# Binder mutations against a Nocardia DUF222 protein

The target is a DUF222 domain-containing protein from Nocardia.

Target sequence: MIDHGHNGFEIPPGPLAGWGADTALLGQLVGAAFDECPSCPEALLALVGESAPTTAQLVERACAAVIDTLGGIPVDLADVANVDSPVPIGFRRLALTVAERGGPAELAAQSEGLSVADRHAAARTATAVFVSEIRAGNQQLRRV

Starting minibinder: SIKYKYEPRNVEDKNVSVESIKQKIVEKYGVEEEDVELVYVSPWDDPETGKTYNIYVFRVRIKQ

A model of the two together, with the target as the first chain:
């Protein structure tokens, strides 16, 4: 048995905390991804993708980190009309909602309208963005 | 107050029971057995060794 007890990050509760988002799951996912674990992020992403509010919260928290760093969300990350974009459509739709200052009801509804596969891809992208901000020192989060 | 933590475990050895893994988590957090729930199981193939593991994801309820 290999011990994969990664310490998670203490992620600030986002606007979807009262809408059923699982912040502890997100903290564990980001912690495992930060440690570059080859296996745990896939299992945790599957759990996140099954939950529309948890997926929406992860994208919102990643976007909030980017806003803290750059003063806004780069247009490419929220460009829903770009059919050639390498950014998953689920991420772009949720990021656009954040950029337009959509509330938790709008974020939850957008996430609910995505397939599980689209939520999974959006969550993977959001995790990579968030971990990148942590590694760059642009987010100072406590490990728990 | 109540806090939750997630504890993934990669298991290669088929002789290691889910209950033995759960008991180790119970000891780690000093909680009751009913506070530790298996919520997800996924196979995973290690690309370096070719061995297949099961990833068990437990959720732990912690009272503070």
């Amino acid at each position: 048995m290999i011990d994969h007890g990664h310490n998670g990050f203490e992620i600030p509760p986002g606007p979807l905390a009262g809408w059923g988002a699982d912040t502890a799951l997100l903290g564990q996912l980001v912690g495992a991804a930060f440690d570059e674990c080859p296996s745990c992020p896939e299992a945790l992403l599957a759990l996140v993708g099954e939950s529309a509010p948890t997926t929406a919260q992860l994208v919102e928290r990643a976007c909030a980190a980017v806003i803290d760093t750059l003063g806004g969300i780069p247009v490419d990350l929220a460009d829903v009309a770009n059919v050639d974009s390498p950014v998953p459509i689920g991420f772009r739709r949720l990021a656009l909602t954040v950029a337009e200052r959509g509330g938790p009801a709008e974020l939850a509804a957008q996430s609910e309208g995505l397939s599980v596969a689209d939520r999974h891809a959006a969550a993977r992208t959001a995790t990579a963005v968030f971990v990148s901000e942590i590694r760059a020192g642009n987010q100072q989060l406590r490990r728990v | 107050s109540i806090k939750y933590k997630y504890e993934p475990r990669n298991v290669e050895d088929k002789n290691v029971s889910v209950e033995s893994i759960k008991q180790k988590i119970v000891e780690k957090y000093g909680v009751e057995e009913e506070d530790v729930e298996l919520v997800y199981v996924s196979p995973w193939d290690d690309p370096e060794t070719g061995k297949t593991y099961n990833i068990y994801v437990f959720r732990v309820r912690i009272k503070q």

All structures and binding effects described here are predicted, not measured.

## The binder's strands and helix

Problem: What would you expect the binder mutations Lys5Ile/Val57Asn to do to binding?

Solution: Weaken it, the prediction says. Strand 1 loses a charge and strand 3 gains a polar group. Neither this variant nor the start docks reliably, so contacts cannot explain the decline. The start remains the running best.

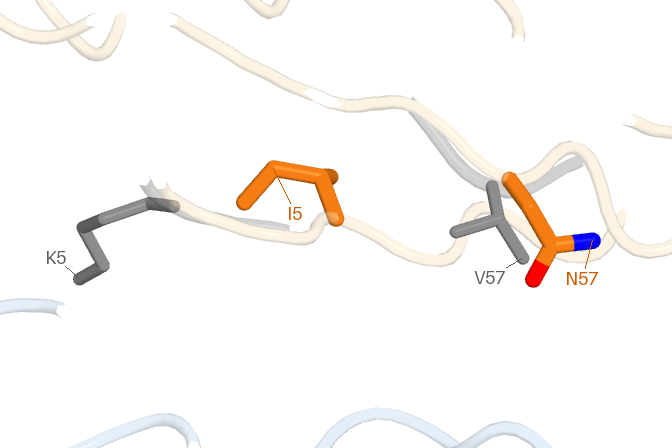
Lys5Ile/Val57Asn, with the old binder overlaid on the new pose: old side chains are gray, new ones orange, and target residues, blue elsewhere, are too distant to appear. Here and below, any dashes link polar atoms that lie close in one sampled model; the discussion ignores those that don't recur across predictions.

Problem: Briefly: Lys5Glu/Trp44Lys and binding?

Solution: Predicted to impair it. A charge reverses on strand 1, and strand 2 loses an aromatic ring. Placement on the target stays uncertain, as does the cause.

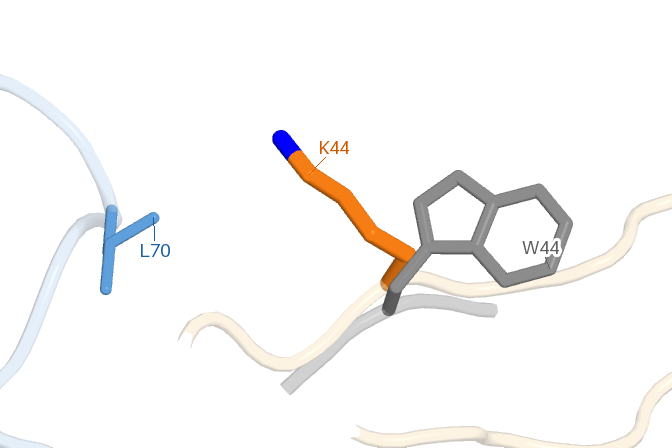
Trp44Lys near target Leu70, with the old binder overlaid on the new pose.

Problem: Sort Arg9Phe/Lys24His: stronger predicted binder, weaker, or no change?

Solution: Stronger in the model, and both mutations are kept. The binder now docks convincingly. Its Phe9, on strand 1, lies against target Met1 and Asp3, while its helix residue His24 touches that methionine and hydrogen-bonds to the aspartate. They plausibly secure the target's N-terminus, though this trial cannot separate their effects.

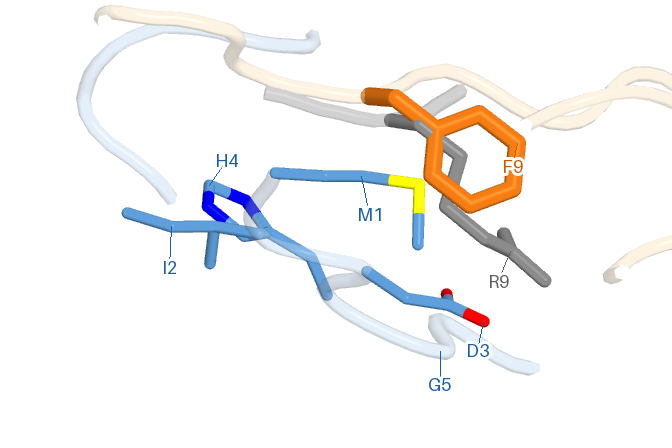
Arg9Phe beside target Met1 through Gly5.

Problem: If we introduce Val39Phe/Val57Lys, should we expect improvement?

Solution: No, expect a steep decline. In the running best, Val57 rests against target Leu47 and Val39 grazes it; the variant has no reliable placement. A bulky ring, a charge, or both may suit this nonpolar spot poorly.

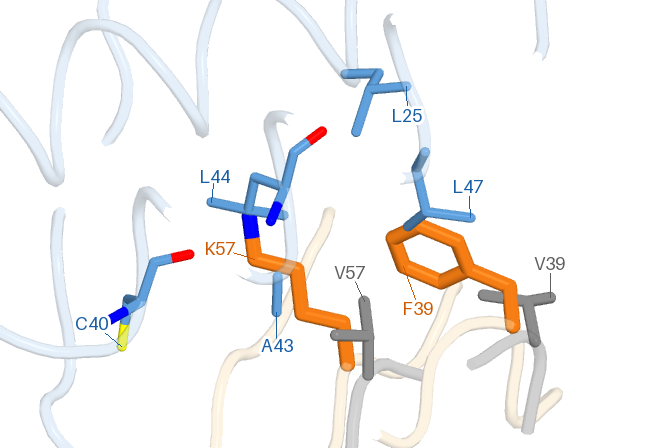
Val39Phe/Val57Lys overlaid on the earlier pose, near target Ala43, Leu44 and Leu47.

Problem: What does Phe9Tyr/Lys28Arg do to predicted affinity?

Solution: Leaves it about the same, and neither mutation is kept. The ring still covers target Met1 and Asp3, and the helix's Arg28 preserves lysine's salt bridge to that aspartate. Binder His24 loses its hydrogen bond there without an evident net cost.

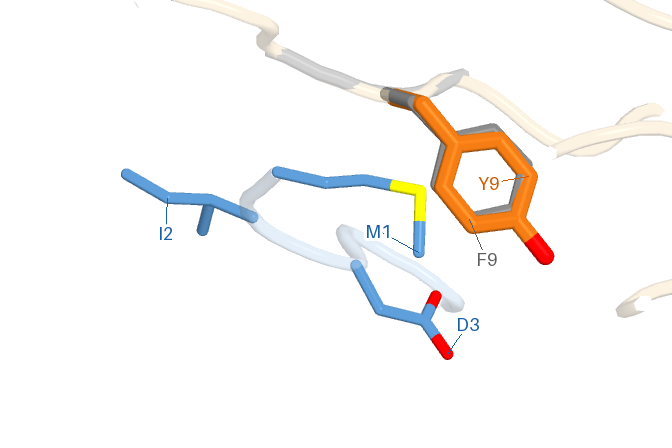
Phe9Tyr beside target Met1, Ile2 and Asp3.

Problem: Rate Lys3Arg: helps, hurts, or neutral?

Solution: Predicted to help, so it joins the running best. On strand 1, Lys3 only brushes target Val144 and Arg3 has no lasting partner, leaving the gain unexplained.

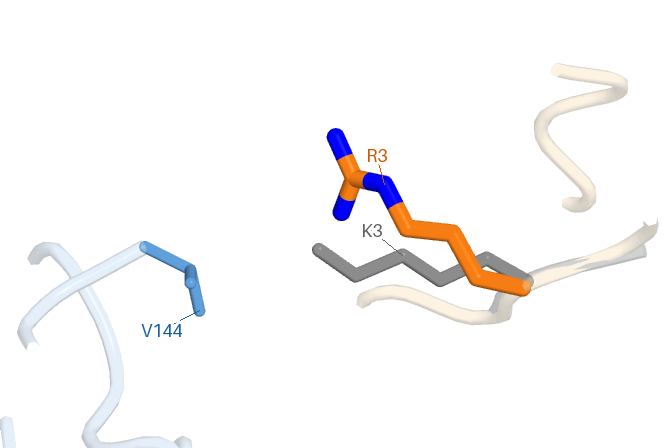
Lys3Arg with target Val144.

## Around the target's helices and adjoining loops

Problem: What would you expect Lys28Arg/Ile55Thr to do to binding?

Solution: Weaken it, according to the model. The salt bridge to target Asp3 survives, and Thr55 on strand 3 retains target Ala43 while adding Cys40. However, binder Lys5 loses a hydrogen bond to the backbone of target His6. That loss or threonine's polarity could matter, but neither mutation is isolated here.

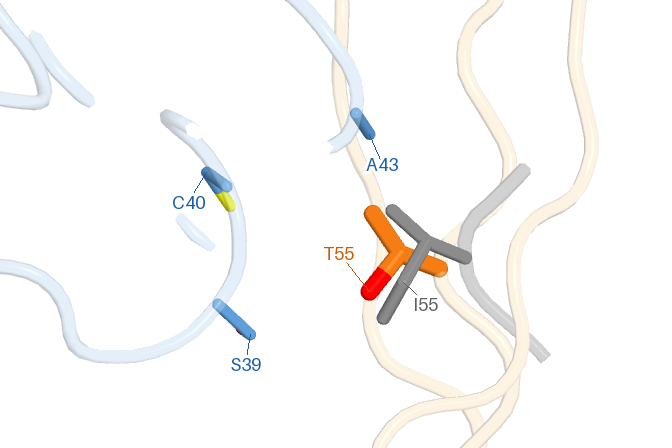
Ile55Thr near target Ser39, Cys40 and Ala43.

Problem: Briefly: Lys28Tyr/Tyr40Leu/Trp44Tyr and binding?

Solution: Expected to impair it. Tyr28 forfeits the salt bridge to target Asp3. On strand 2, Leu40 keeps target Ala43 and Leu47 but loses Ala46, while Tyr44 reproduces tryptophan's contacts. The missing charge pair is one plausible cause.

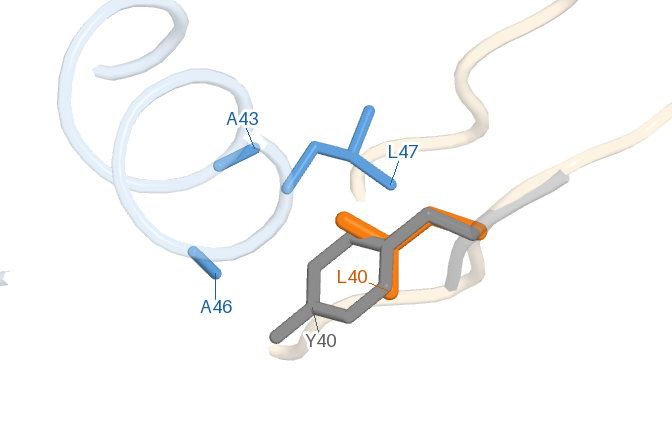
Tyr40Leu beside target Ala43, Ala46 and Leu47.

Problem: What does Tyr6Trp do to predicted affinity?

Solution: Reduces it sharply. On strand 1, Tyr6 hydrogen-bonds to target Asp22 and nestles among target Ala24, Leu25, Gln28 and Leu47. With tryptophan, docking becomes uncertain, perhaps because the larger ring fits poorly and lacks the hydroxyl.

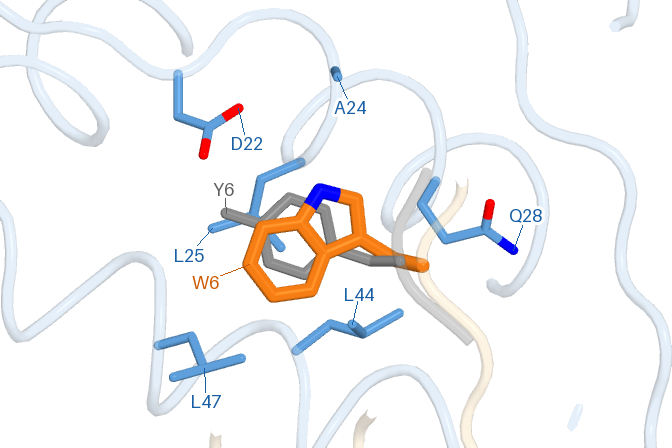
Tyr6Trp among target Asp22, Ala24, Leu25, Gln28 and Leu47.

Problem: Rate His24Gly/Trp44Met: helps, hurts, or neutral?

Solution: Roughly neutral in the prediction, and not kept. Gly24 gives up target Met1 and Asp3. Met44 only skims target Ser39, losing tryptophan's packing and its hydrogen bond to the backbone of target Pro38. A new backbone hydrogen bond between binder Pro8 and target His4 may compensate.

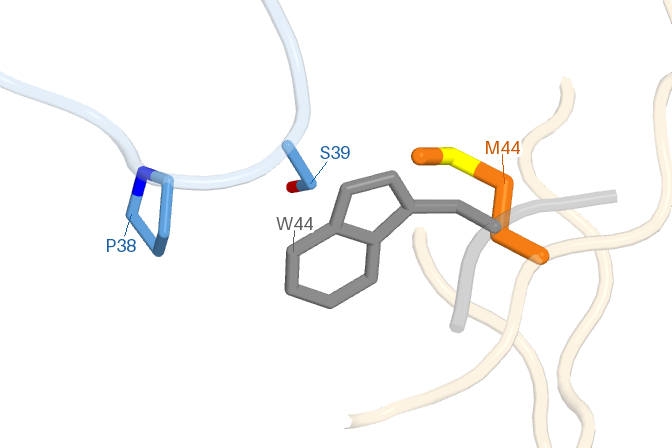
Trp44Met beside target Pro38 and Ser39.

## Along the target's N-terminal segment

Problem: What would you expect Pro8Tyr to do to binding?

Solution: Weaken it greatly, the model predicts. Pro8, on strand 1, sits against target Cys40, whereas the tyrosine variant cannot be placed with confidence. The site may need proline's compactness or its restrained backbone.

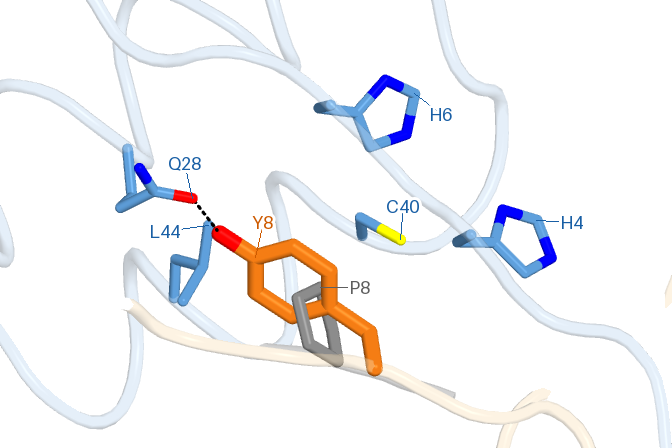
Pro8Tyr among target His4, Gln28 and Cys40.

Problem: Briefly: Asn10Val and binding?

Solution: Predicted to improve it greatly, giving a new running best. Val10 keeps the backbone hydrogen bond to target Ile2, drops asparagine's bond to target Ser39, and shifts its packing from Ile2 to His4. Binder Pro8 gains a backbone bond with that histidine, and binder Glu7 meets target Asp3 and Gly5. Valine favors extended backbones, which may help strand 1 pair with this segment.

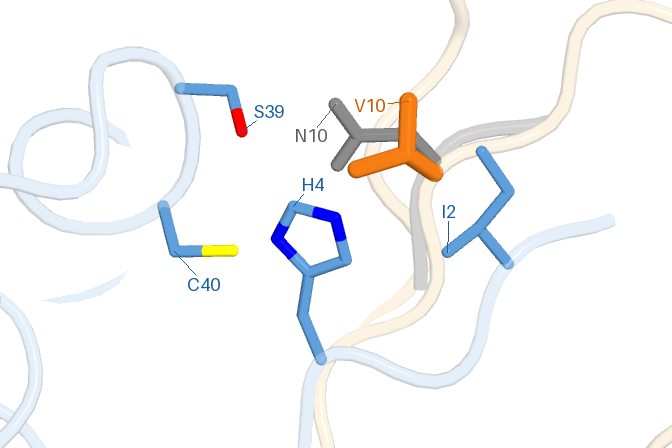
Asn10Val near target Ile2, His4 and Ser39.

Problem: Sort Lys28Arg alone: stronger predicted binder, weaker, or no change?

Solution: Much weaker in the model. The salt bridge to target Asp3 persists, but binder Glu7 loses its new contacts and binder His24 leaves target Met1. Arginine may disturb the neighboring fit. Since it was tolerated alongside Phe9Tyr, its cost seems to depend on context.

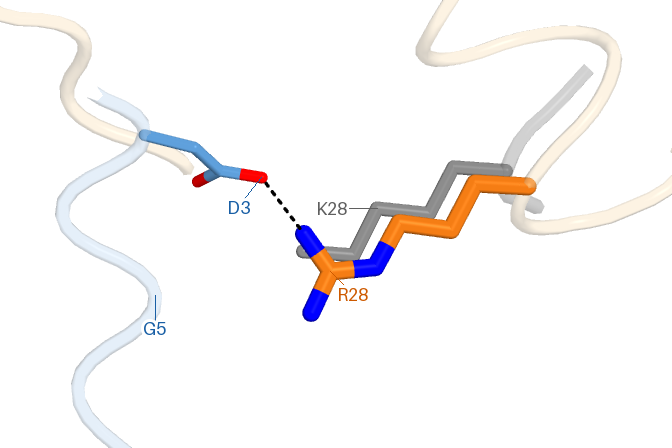
Lys28Arg beside target Asp3 and Gly5.

Problem: If we introduce Lys5Glu, should we expect improvement?

Solution: No, expect a decline. Lys5 hydrogen-bonds to target Gln28, whereas Glu5 only grazes target Gln28 and Val144. Glutamate is shorter and cannot donate lysine's hydrogen bond, which may explain the loss.

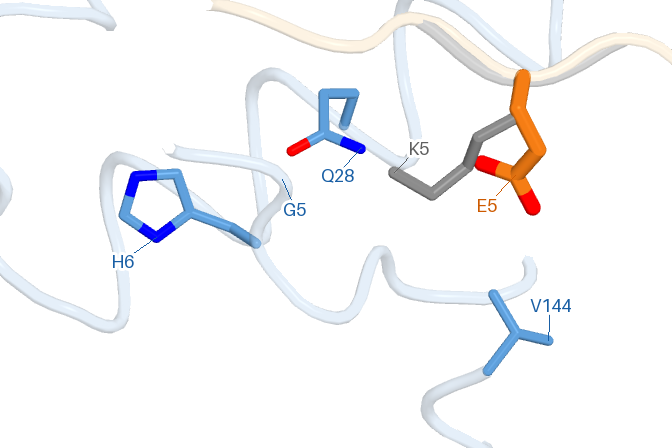
Lys5Glu near target His6, Gln28 and Val144.

## Across the binder's sheet and helix

Problem: What does Arg3Lys/His24Lys/Tyr40Arg do to predicted affinity?

Solution: Raises it, and all three are kept, restoring two starting lysines. Position 3 still lacks a stable partner. Lys24 touches target Met1 without histidine's bond to Asp3. Arg40 retains target Ala46 and Leu47, presumably through its nonpolar stem, while binder Ser42 takes over target Ala43. No single mutation can be credited.

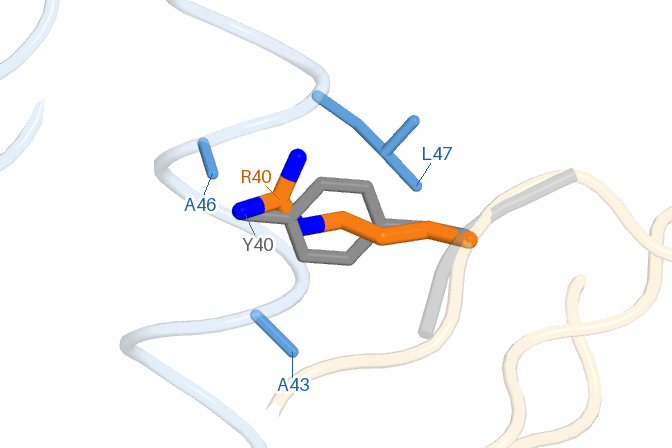
Tyr40Arg beside target Ala43, Ala46 and Leu47.

Problem: Rate Val10Ile/Val16Leu: helps, hurts, or neutral?

Solution: Predicted to hurt. Ile10 keeps valine's contacts with target Ile2 and His4, and loop residue Leu16 still meets target Met1. The contacts do not explain the decline, though added bulk might.

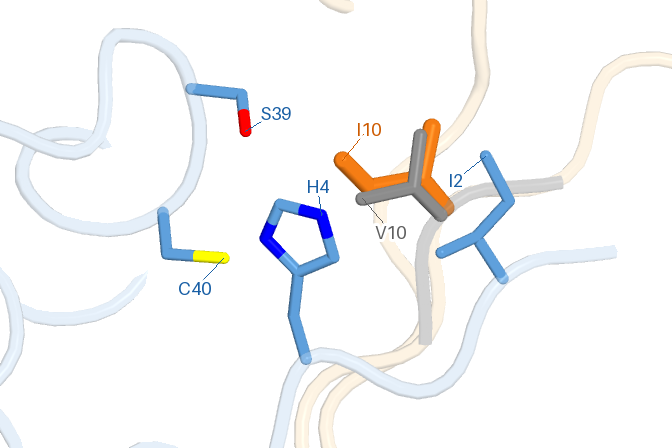
Val10Ile near target Ile2, His4 and Ser39.

Problem: What would you expect Tyr4Leu/Pro8Tyr/Lys28Met to do to binding?

Solution: Weaken it severely in the prediction, leaving no trustworthy placement. Beforehand, Tyr4 brushes target Ala24, Pro8 fits among target His4, Gln28 and Cys40, and Lys28 pairs with target Asp3. Pro8Tyr is suspect given its earlier result alone, but uncharged methionine also rules out the salt bridge.

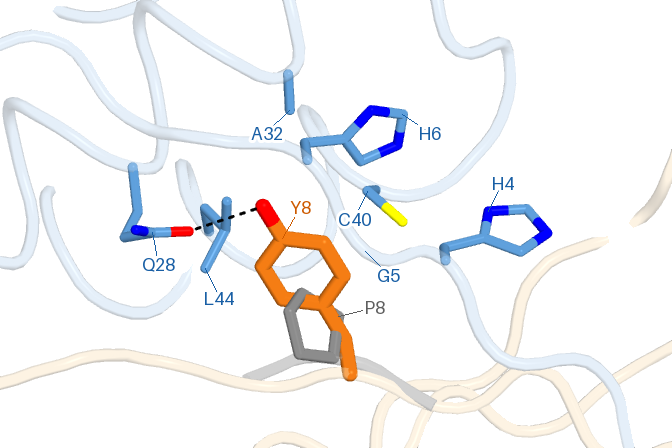
Pro8Tyr among target His4, Gln28 and Cys40.

## The whole interface

The overall best carries Arg9Phe/Asn10Val/Tyr40Arg relative to the start. It ranks far higher and has a confidently predicted interface.

Best sequence: SIKYKYEPFVVEDKNVSVESIKQKIVEKYGVEEEDVELVRVSPWDDPETGKTYNIYVFRVRIKQ

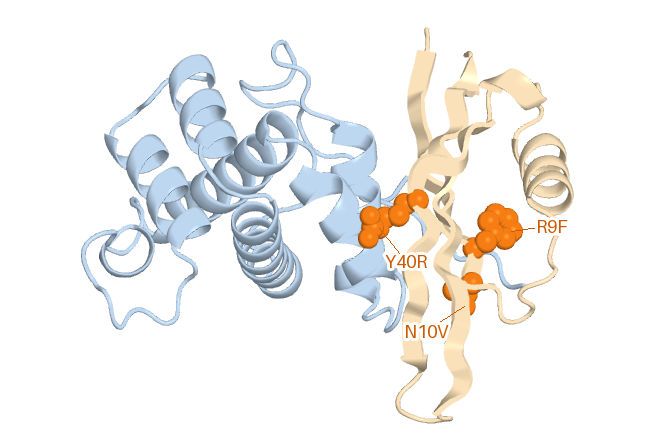
The final complex, with the target pale blue, the binder pale orange, and Arg9Phe/Asn10Val/Tyr40Arg as orange spheres.

The predictions favor a binder strand that pairs with the backbone of target Ile2 and His4, using compact Pro8, an aromatic ring at position 9, and Val10. Nearby, binder Tyr6 supplies a ring and a hydrogen bond at target Asp22, Lys5 donates hydrogen bonds to target His6 and Gln28, and Lys28 offers a positive charge to target Asp3.

At target Ala43, Ala46 and Leu47, they favor nonpolar surface from binder Val39, Ile55 and Val57, with Arg40 alongside. Binder positions 24 and 44 appear more forgiving.

They disfavor larger rings at binder positions 6 and 8, glutamate at 5, and most replacements tried at 28, even arginine. Combined mutations also suggest avoiding extra bulk at 10, 16 and 39, and polar groups at 55 and 57.